User: The target is a bacterial HepT-like domain-containing protein: MRVLGSILHDFYTCIENIFRKIAINIDDELPSDPTWHSILLNRMSLNIANIRKNVINEDLKEILYDYLRFRHIFRNVYGFKLNWDKMGHLVKSIESTHKTTNKQITEFLEFLEKMQ
The starting binder is a nanobody: QVQLQESGGGLVQAGGSLRLSCAASGNNFSRYDFGWYRQAPGKERELVASIFVGGLTVYADSVKGRFTISRDNAKNTVYLQMNSLKPEDTAVYYCAATDYEIVPENVFGPSAYAYWGQGTQVTVSS

Modelled complex:
């Protein structure tokens, strides 16, 4: 249970770190709102005029919200018992989500190289 | 925007049961995360249970195995079934909601929830 939770936590954290680098180095802005994690994820699905196209599509964003939510639940679970109904789905789809995320990020980076 | 109204509180003997209801008015009920919080006199408001979009549920250790949170999207209602009640469960119980796309640093703290009901008193006599 905890090992699977740590894997899911680290999975989203790695993706988020990539998104943070994009926000710093391309958008020149990091969200500072207490809800900055969801603001950052949503921003990766937006076209930002005169800056960049979307990094991920809407379908992937919706999938990643579930991983983001789980990570914050897992981080704060001390003193609580989780009912893991959703966790099984996250574990089963982690490989396909990883492949889709890597594909979309790679396509975004290749697009940026063409614009240089 | 959502408005929340709790009902079902009351006086009950230890070992008894109550079912709290939280009626939500407004659009997009299925896109909200919900929680039940409680506050005993002289204590801080604490999370009892949460139910998230997608069906994940969380319970405080103090209520595990005794309380069940559920939601009915057709009725726009969240429930808290409370069994095997103890005098320590005496508190005002609050329903809370937030848009599922808002993920704060601490998803269990009361600051995670944007909308709150007025509360319903639960009193458990020994």
């Amino acid at each position: 249970m905890r090992v699977l939770g740590s894997i899911l936590h680290d999975f989203y954290t790695c993706i988020e770190n990539i998104f943070r680098k994009i926000a710093i180095n391309i958008d020149d802005e990091l969200p500072s709102d207490p809800t900055w994690h969801s603001i950052l994820l949503n921003r990766m699905s937006l076209n930002i005029a005169n800056i960049r196209k979307n990094v991920i599509n809407e379908d992937l964003k919706e999938i990643l919200y579930d991983y983001l939510r789980f990570r914050h639940i897992f981080r704060n679970v001390y003193g609580f018992k989780l009912n893991w109904d959703k966790m099984g789905h996250l574990v089963k789809s982690i490989e396909s989500t990883h492949k889709t995320t890597n594909k979309q990020i790679t396509e975004f980076l290749e697009f940026l190289e063409k614009m240089q | 925007q959502v408005q929340l109204q709790e009902s079902g509180g009351g006086l009950v003997q230890a070992g008894g049961s109550l079912r709290l209801s939280c009626a939500a008015s407004g659009n997009n009920f299925s896109r909200y995360d919900f929680g039940w919080y409680r506050q005993a006199p002289g204590k801080e408001r604490e999370l009892v249970a949460s139910i998230f979009v997608g069906g994940l549920t969380v319970y405080a250790d103090s209520v595990k195995g005794r309380f069940t949170i559920s939601r009915d999207n057709a009725k726009n209602t969240v429930y808290l079934q409370m069994n095997s009640l103890k005098p320590e469960d005496t508190a005002v119980y609050y329903c809370a909601a937030t848009d599922y796309e808002i993920v704060p640093e601490n998803v269990f703290g009361p600051s995670a929830y944007a909308y709150w009901g007025q509360g319903t008193q639960v009193t458990v006599s020994s």
How does it sit?

Advisor: The structures and binding changes here are computed predictions, not measurements. Numbering is sequential along each chain, not an antibody scheme.

The binder's CDR3 lies across the target's helices, from H37 and S38 to the stretch between E62 and N76. CDR2 covers target I73 and makes backbone hydrogen bonds with K81 and N83, while framework residues rest against target F80. In CDR1, D33 forms a salt bridge with target R69.

User: What does F52Y in the binder do to the predicted strength of the complex?

Advisor: It weakens it greatly. F52, in CDR2, rests against target R69 and I73. Tyrosine adds only a hydroxyl, yet the variant has no reliable placement, so contacts cannot explain the loss. The starting design remains the parent, the best so far.

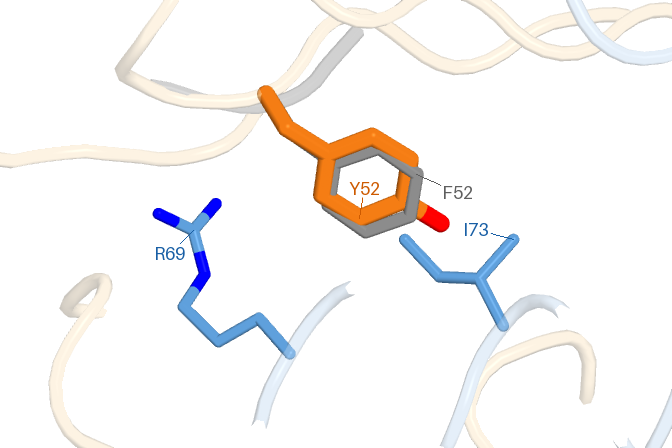
F52Y beside target R69 and I73, with the old side chain gray, the new one orange and target residues blue. Throughout, dashed lines are the polar contacts of just the one model drawn; the text goes by what most predictions agree on, which may be fewer bonds.

User: Does F52Y+V107I strengthen binding?

Advisor: No, predicted binding gets much weaker. V107, in CDR3, lies against target H72 and I73, and isoleucine adds bulk there. No dependable pose emerges. F52Y already does this alone, so V107I's own effect is unclear.

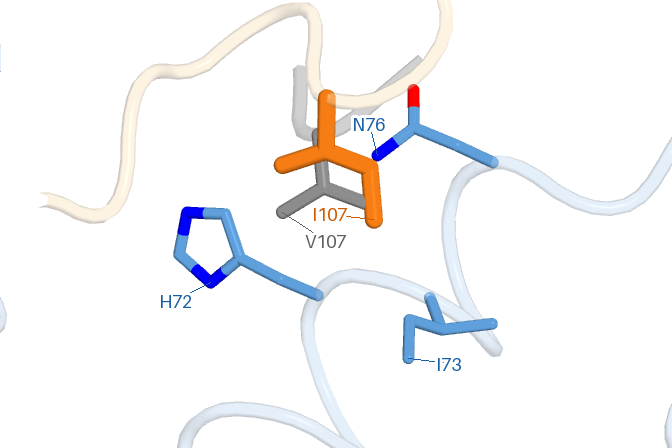
V107I with target H72, I73 and N76.

User: How would V103I change the interaction?

Advisor: It would be expected to weaken it. In CDR3, V103 nestles against target L68 and H72 while its backbone hydrogen-bonds to S38. An extra carbon may crowd that spot, though the variant's pose is too uncertain to tell.

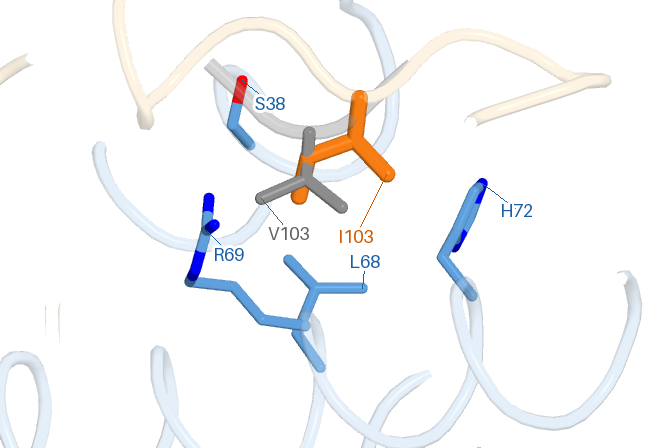
V103I with target S38, L68, R69 and H72.

User: In which direction does Y100N push binding?

Advisor: Sharply downward, as modelled. Y100, in CDR3, hydrogen-bonds to target E62 and meets R69 through both close contact and a backbone hydrogen bond. The variant finds no settled position; asparagine may be too short to span those residues.

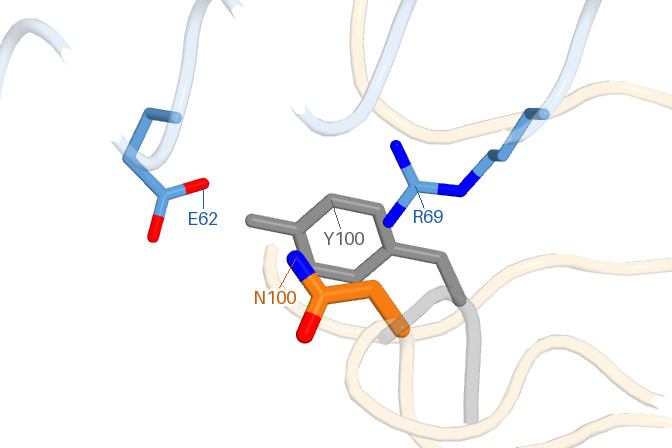
Y100N with target E62 and R69.

User: Does N106Y improve binding?

Advisor: No, it makes predicted binding far worse. N106, in CDR3, leans on target N76. A large ring may not fit there, but there is no trustworthy pose to check.

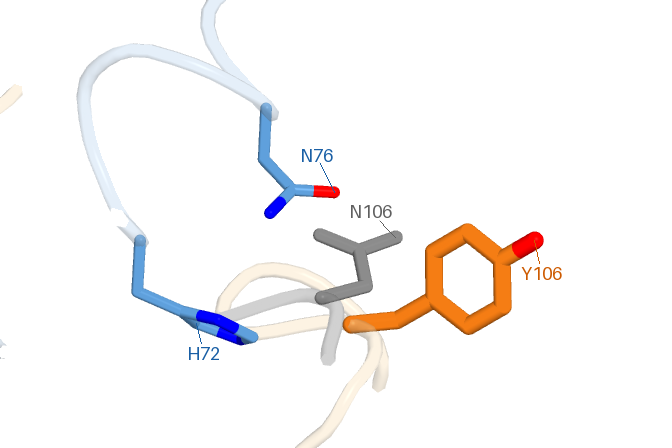
N106Y with target H72 and N76.

User: Could P104L+V107A boost affinity?

Advisor: No, it is predicted to reduce it greatly, leaving the pose unresolved. The backbone of binder P104 hydrogen-bonds to target H72, and V107 touches H72 and I73. Leucine could loosen the loop and alanine offers less surface, but their effects cannot be separated.

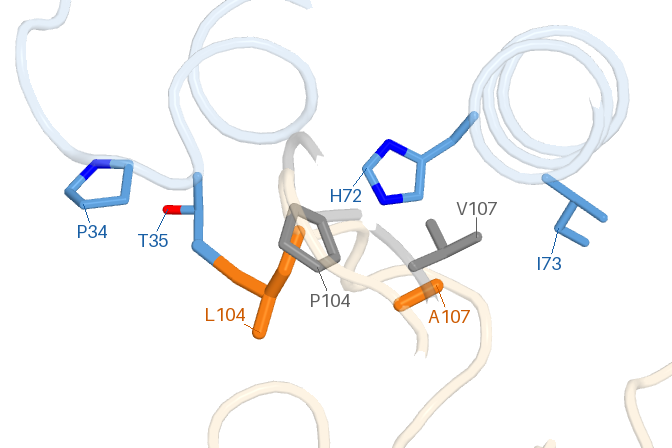
P104L+V107A with target P34, T35, H72 and I73.

User: What does R31L+F52D do to the complex?

Advisor: It weakens it greatly in the prediction, with no credible placement. Leucine removes a positive CDR1 charge that grazes target E62, and aspartate puts a charge where a ring covered target I73. Either could be costly.

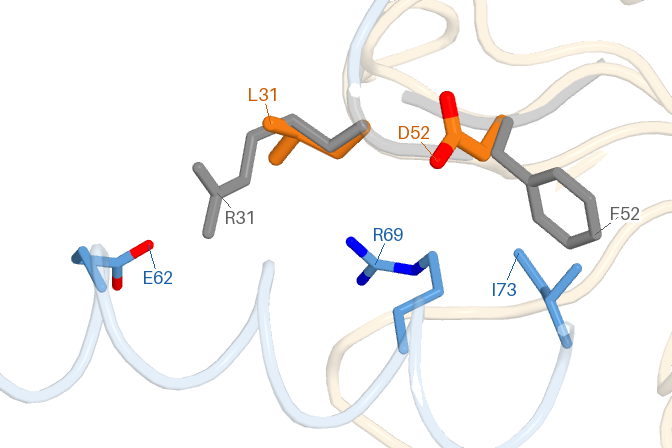
R31L+F52D laid onto the parent's pose, with target E62, R69 and I73.

User: Does I102T+V103I strengthen binding?

Advisor: No, computed binding gets weaker and the pose is uncertain. Threonine makes the CDR3 contact with target T35 smaller and more polar. V103I is unfavorable alone, so I102T need not be responsible.

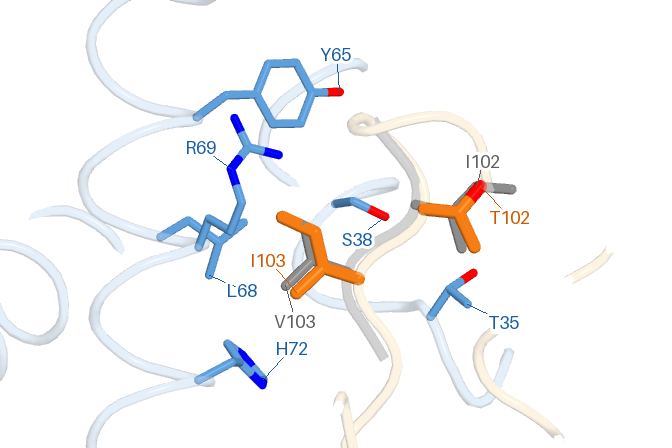
I102T+V103I with target T35, S38, Y65, L68, R69 and H72.

User: How would E105D+F108N change the interaction?

Advisor: It would be expected to weaken it severely. In CDR3, E105 hydrogen-bonds to target H37 and forms a salt bridge with R75, while F108 covers target I73, N76, V77 and F80. Aspartate shortens the reach and asparagine gives up the ring. With no firm pose, either could explain it.

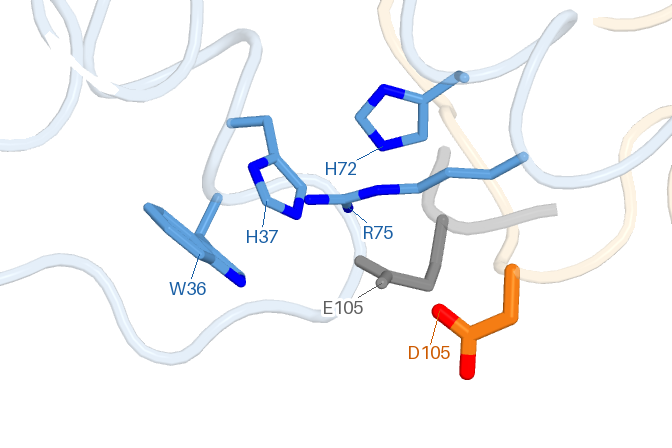
E105D with target W36, H37, H72 and R75.

User: In which direction does G55R+E105R push binding?

Advisor: Steeply downward in the prediction, with no clear placement. Arginine at binder position 105 would face target R75, plausibly turning attraction into repulsion. G55R also adds bulk where CDR2 skims target D85, so the cause is not isolated.

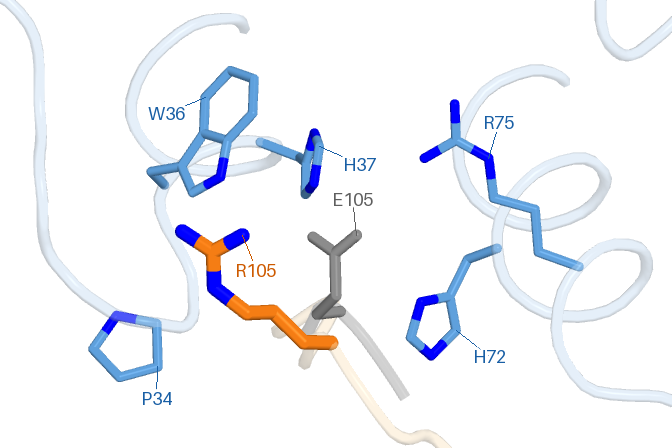
E105R with target P34, W36, H37, H72 and R75.

User: Does Y59N improve binding?

Advisor: Yes, predicted binding improves, and this variant becomes the parent. The CDR2 backbone hydrogen bond to target K81 survives, as it needs no ring. Binder D61 gains a salt bridge with K81, and Y100 presses closer to target E62. However, binder D33 loses its bridge to R69, and V58 its contact with F80. The smaller side chain may let the neighborhood resettle.

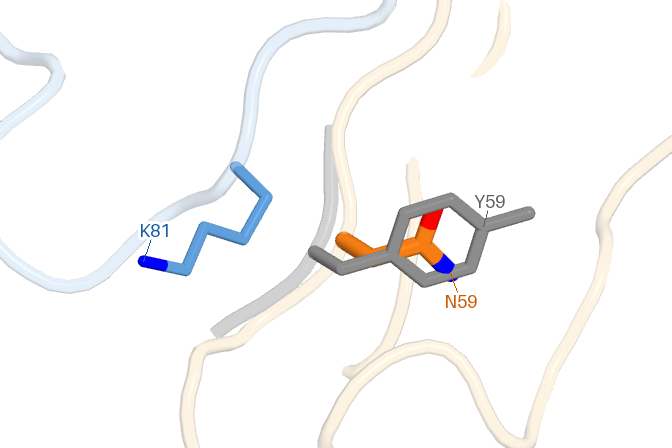
Y59N with target K81.

User: Could F52Y+Y100R boost affinity?

Advisor: Yes, it is predicted to, and both substitutions carry forward. Binder R100 replaces tyrosine's hydrogen bond to target E62 with salt bridges to E62 and D66, a natural match for this acidic patch. Y52 touches target R69 and I73, whereas this parent's F52 touches only I73. Binder D33 regains R69 and V58 meets I73 and F80, though N106 eases off N76.

F52Y alone is harmful in the starting design, so its effect may depend on context, or R100 may outweigh it.

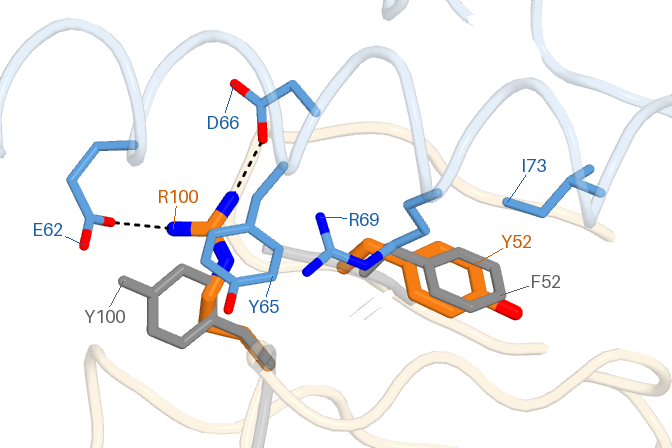
F52Y+Y100R with target E62, Y65, D66, R69 and I73.

User: What does Y52I+N106T do to the complex?

Advisor: It weakens the modelled complex greatly, and the pose becomes unreliable. Isoleucine removes the ring lying against target R69 and I73, while threonine alters a residue that now only brushes target N76. The ring seems the likelier loss, but that is an inference.

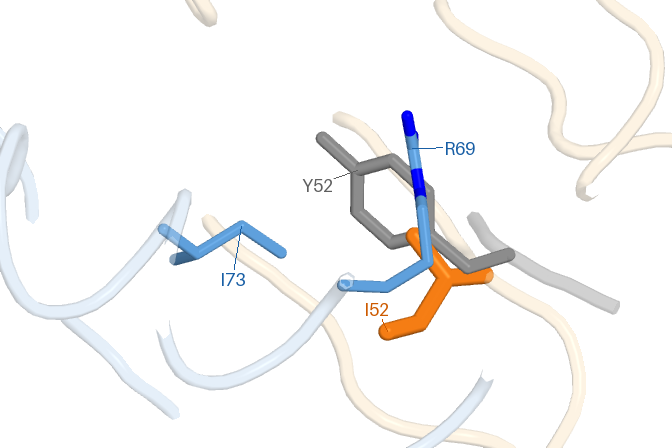
Y52I with target R69 and I73.

User: Does T57Q+V107P strengthen binding?

Advisor: Yes, predicted binding strengthens, giving a new parent. In CDR2, Q57 keeps the backbone hydrogen bond to target N83 and trades threonine's additional bond there for contact with K86. P107 retains target H72 and I73 and adds N76, perhaps also stiffening CDR3. Binder G54 gains a backbone hydrogen bond to target H89, and N106 returns to N76. Neither substitution can be credited alone.

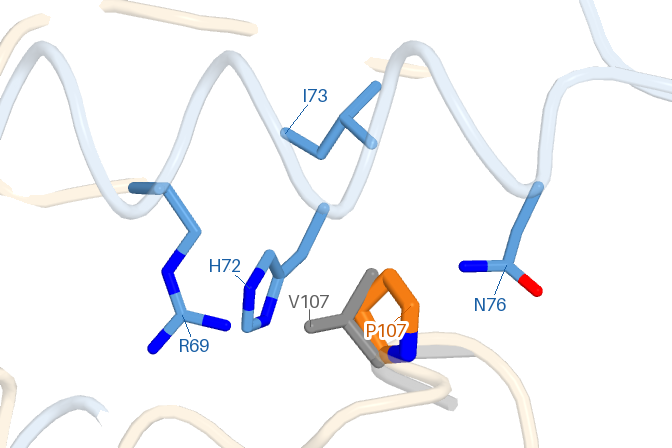
V107P with target R69, H72, I73 and N76.

User: How would E101T+V103I change the interaction?

Advisor: It would be expected to weaken it. In CDR3, threonine gives up a salt bridge with target K61 but removes a like charge near E62. I103 keeps valine's close contacts yet loses the backbone hydrogen bond to target S38. Binder E105 also loses its links to target H37, R75 and N76, suggesting a displaced loop, despite added contacts with V77 and L82 elsewhere.

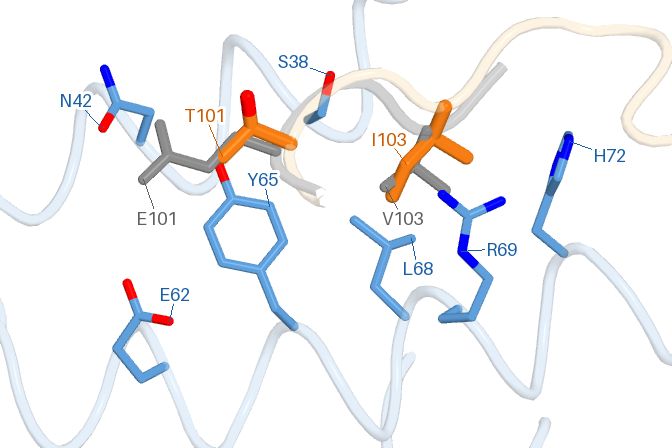
E101T+V103I with target S38, N42, E62, Y65, L68, R69 and H72.

User: In which direction does E101T+S111A push binding?

Advisor: Nowhere; predicted binding stays about level, and the parent stands. T101 keeps target S38 and Y65, and the lost attraction to K61 may be offset by relief near E62. Binder position 111 has no lasting target contact either way. This points to V103I as the previous variant's problem.

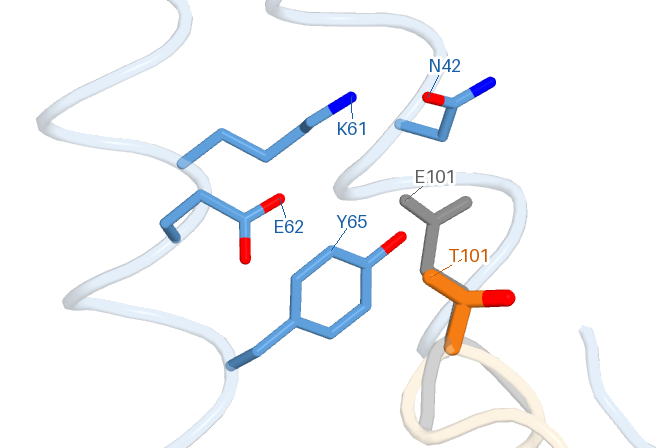
E101T with target N42, K61, E62 and Y65.

User: Does V58P+V103I improve binding?

Advisor: No, it makes predicted binding worse. In CDR2, V58 sits firmly against target I73 and F80, whereas proline only skims them, and neighboring Q57 loses its backbone bond to target N83. I103 reaches target Y65 but again loses the S38 hydrogen bond, and binder N106 slips off N76. Both substitutions may contribute.

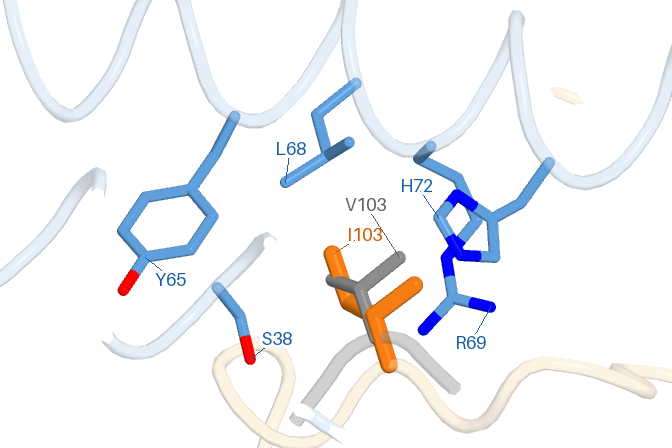
V103I with target S38, Y65, L68, R69 and H72.

User: Could L56T boost affinity?

Advisor: No, it is predicted to reduce it greatly. L56, in CDR2, fits among target R69, F70, I73 and M87, while threonine reaches only I73. Binder V103 also loses target R69, though R100 gains hydrogen bonds. A short, polar side chain probably leaves this largely hydrophobic pocket underfilled.

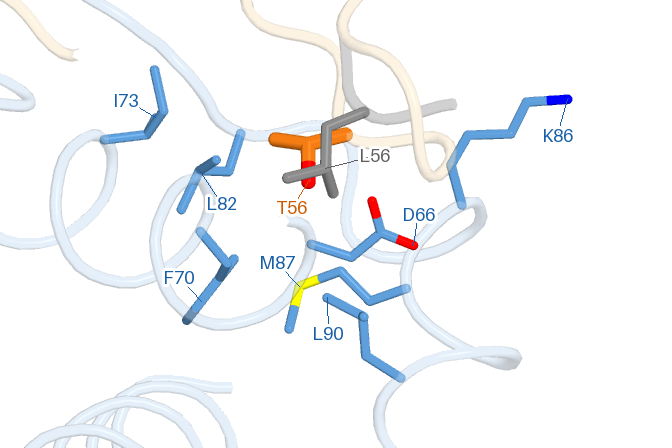
L56T with target D66, F70, I73, L82, K86, M87 and L90.

User: Which design comes out best?

Advisor: The one carrying F52Y+T57Q+Y59N+Y100R+V107P, with a confidently modelled interface and far stronger predicted binding than the start: QVQLQESGGGLVQAGGSLRLSCAASGNNFSRYDFGWYRQAPGKERELVASIYVGGLQVNADSVKGRFTISRDNAKNTVYLQMNSLKPEDTAVYYCAATDREIVPENPFGPSAYAYWGQGTQVTVSS

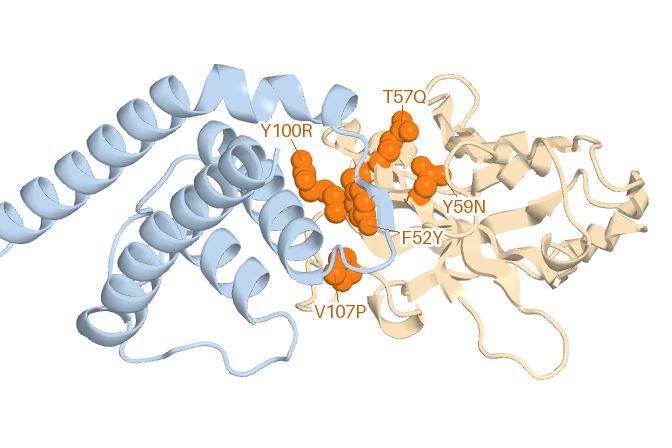
The final complex, with the target pale blue, the binder pale orange and the side chains that differ from the start as orange spheres.

User: What does this target want from a binder?

Advisor: The predictions favor hydrophobic cover around target F70, I73, F80 and M87, supplied by binder L56, V58, F108 and an aromatic ring at 52. They also favor matched charges: binder R100 against target E62 and D66, D33 against R69, E105 against R75, and D61 against K81.

CDR2 does best with its backbone bonded to target K81 and N83, and with asparagine rather than tyrosine at 59. In CDR3, the favored design has valine at 103 and prolines at 104 and 107, while 101 and 111 appear tolerant.

The clearest substitutions to avoid are L56T, Y100N, V103I and N106Y. Removing the rings at 52 or 108, shortening or reversing the charge at 105, and proline at 58 also look unfavorable, though each appears only in combination. F52Y is favored only alongside N59 and R100, so its value depends on the whole design being considered.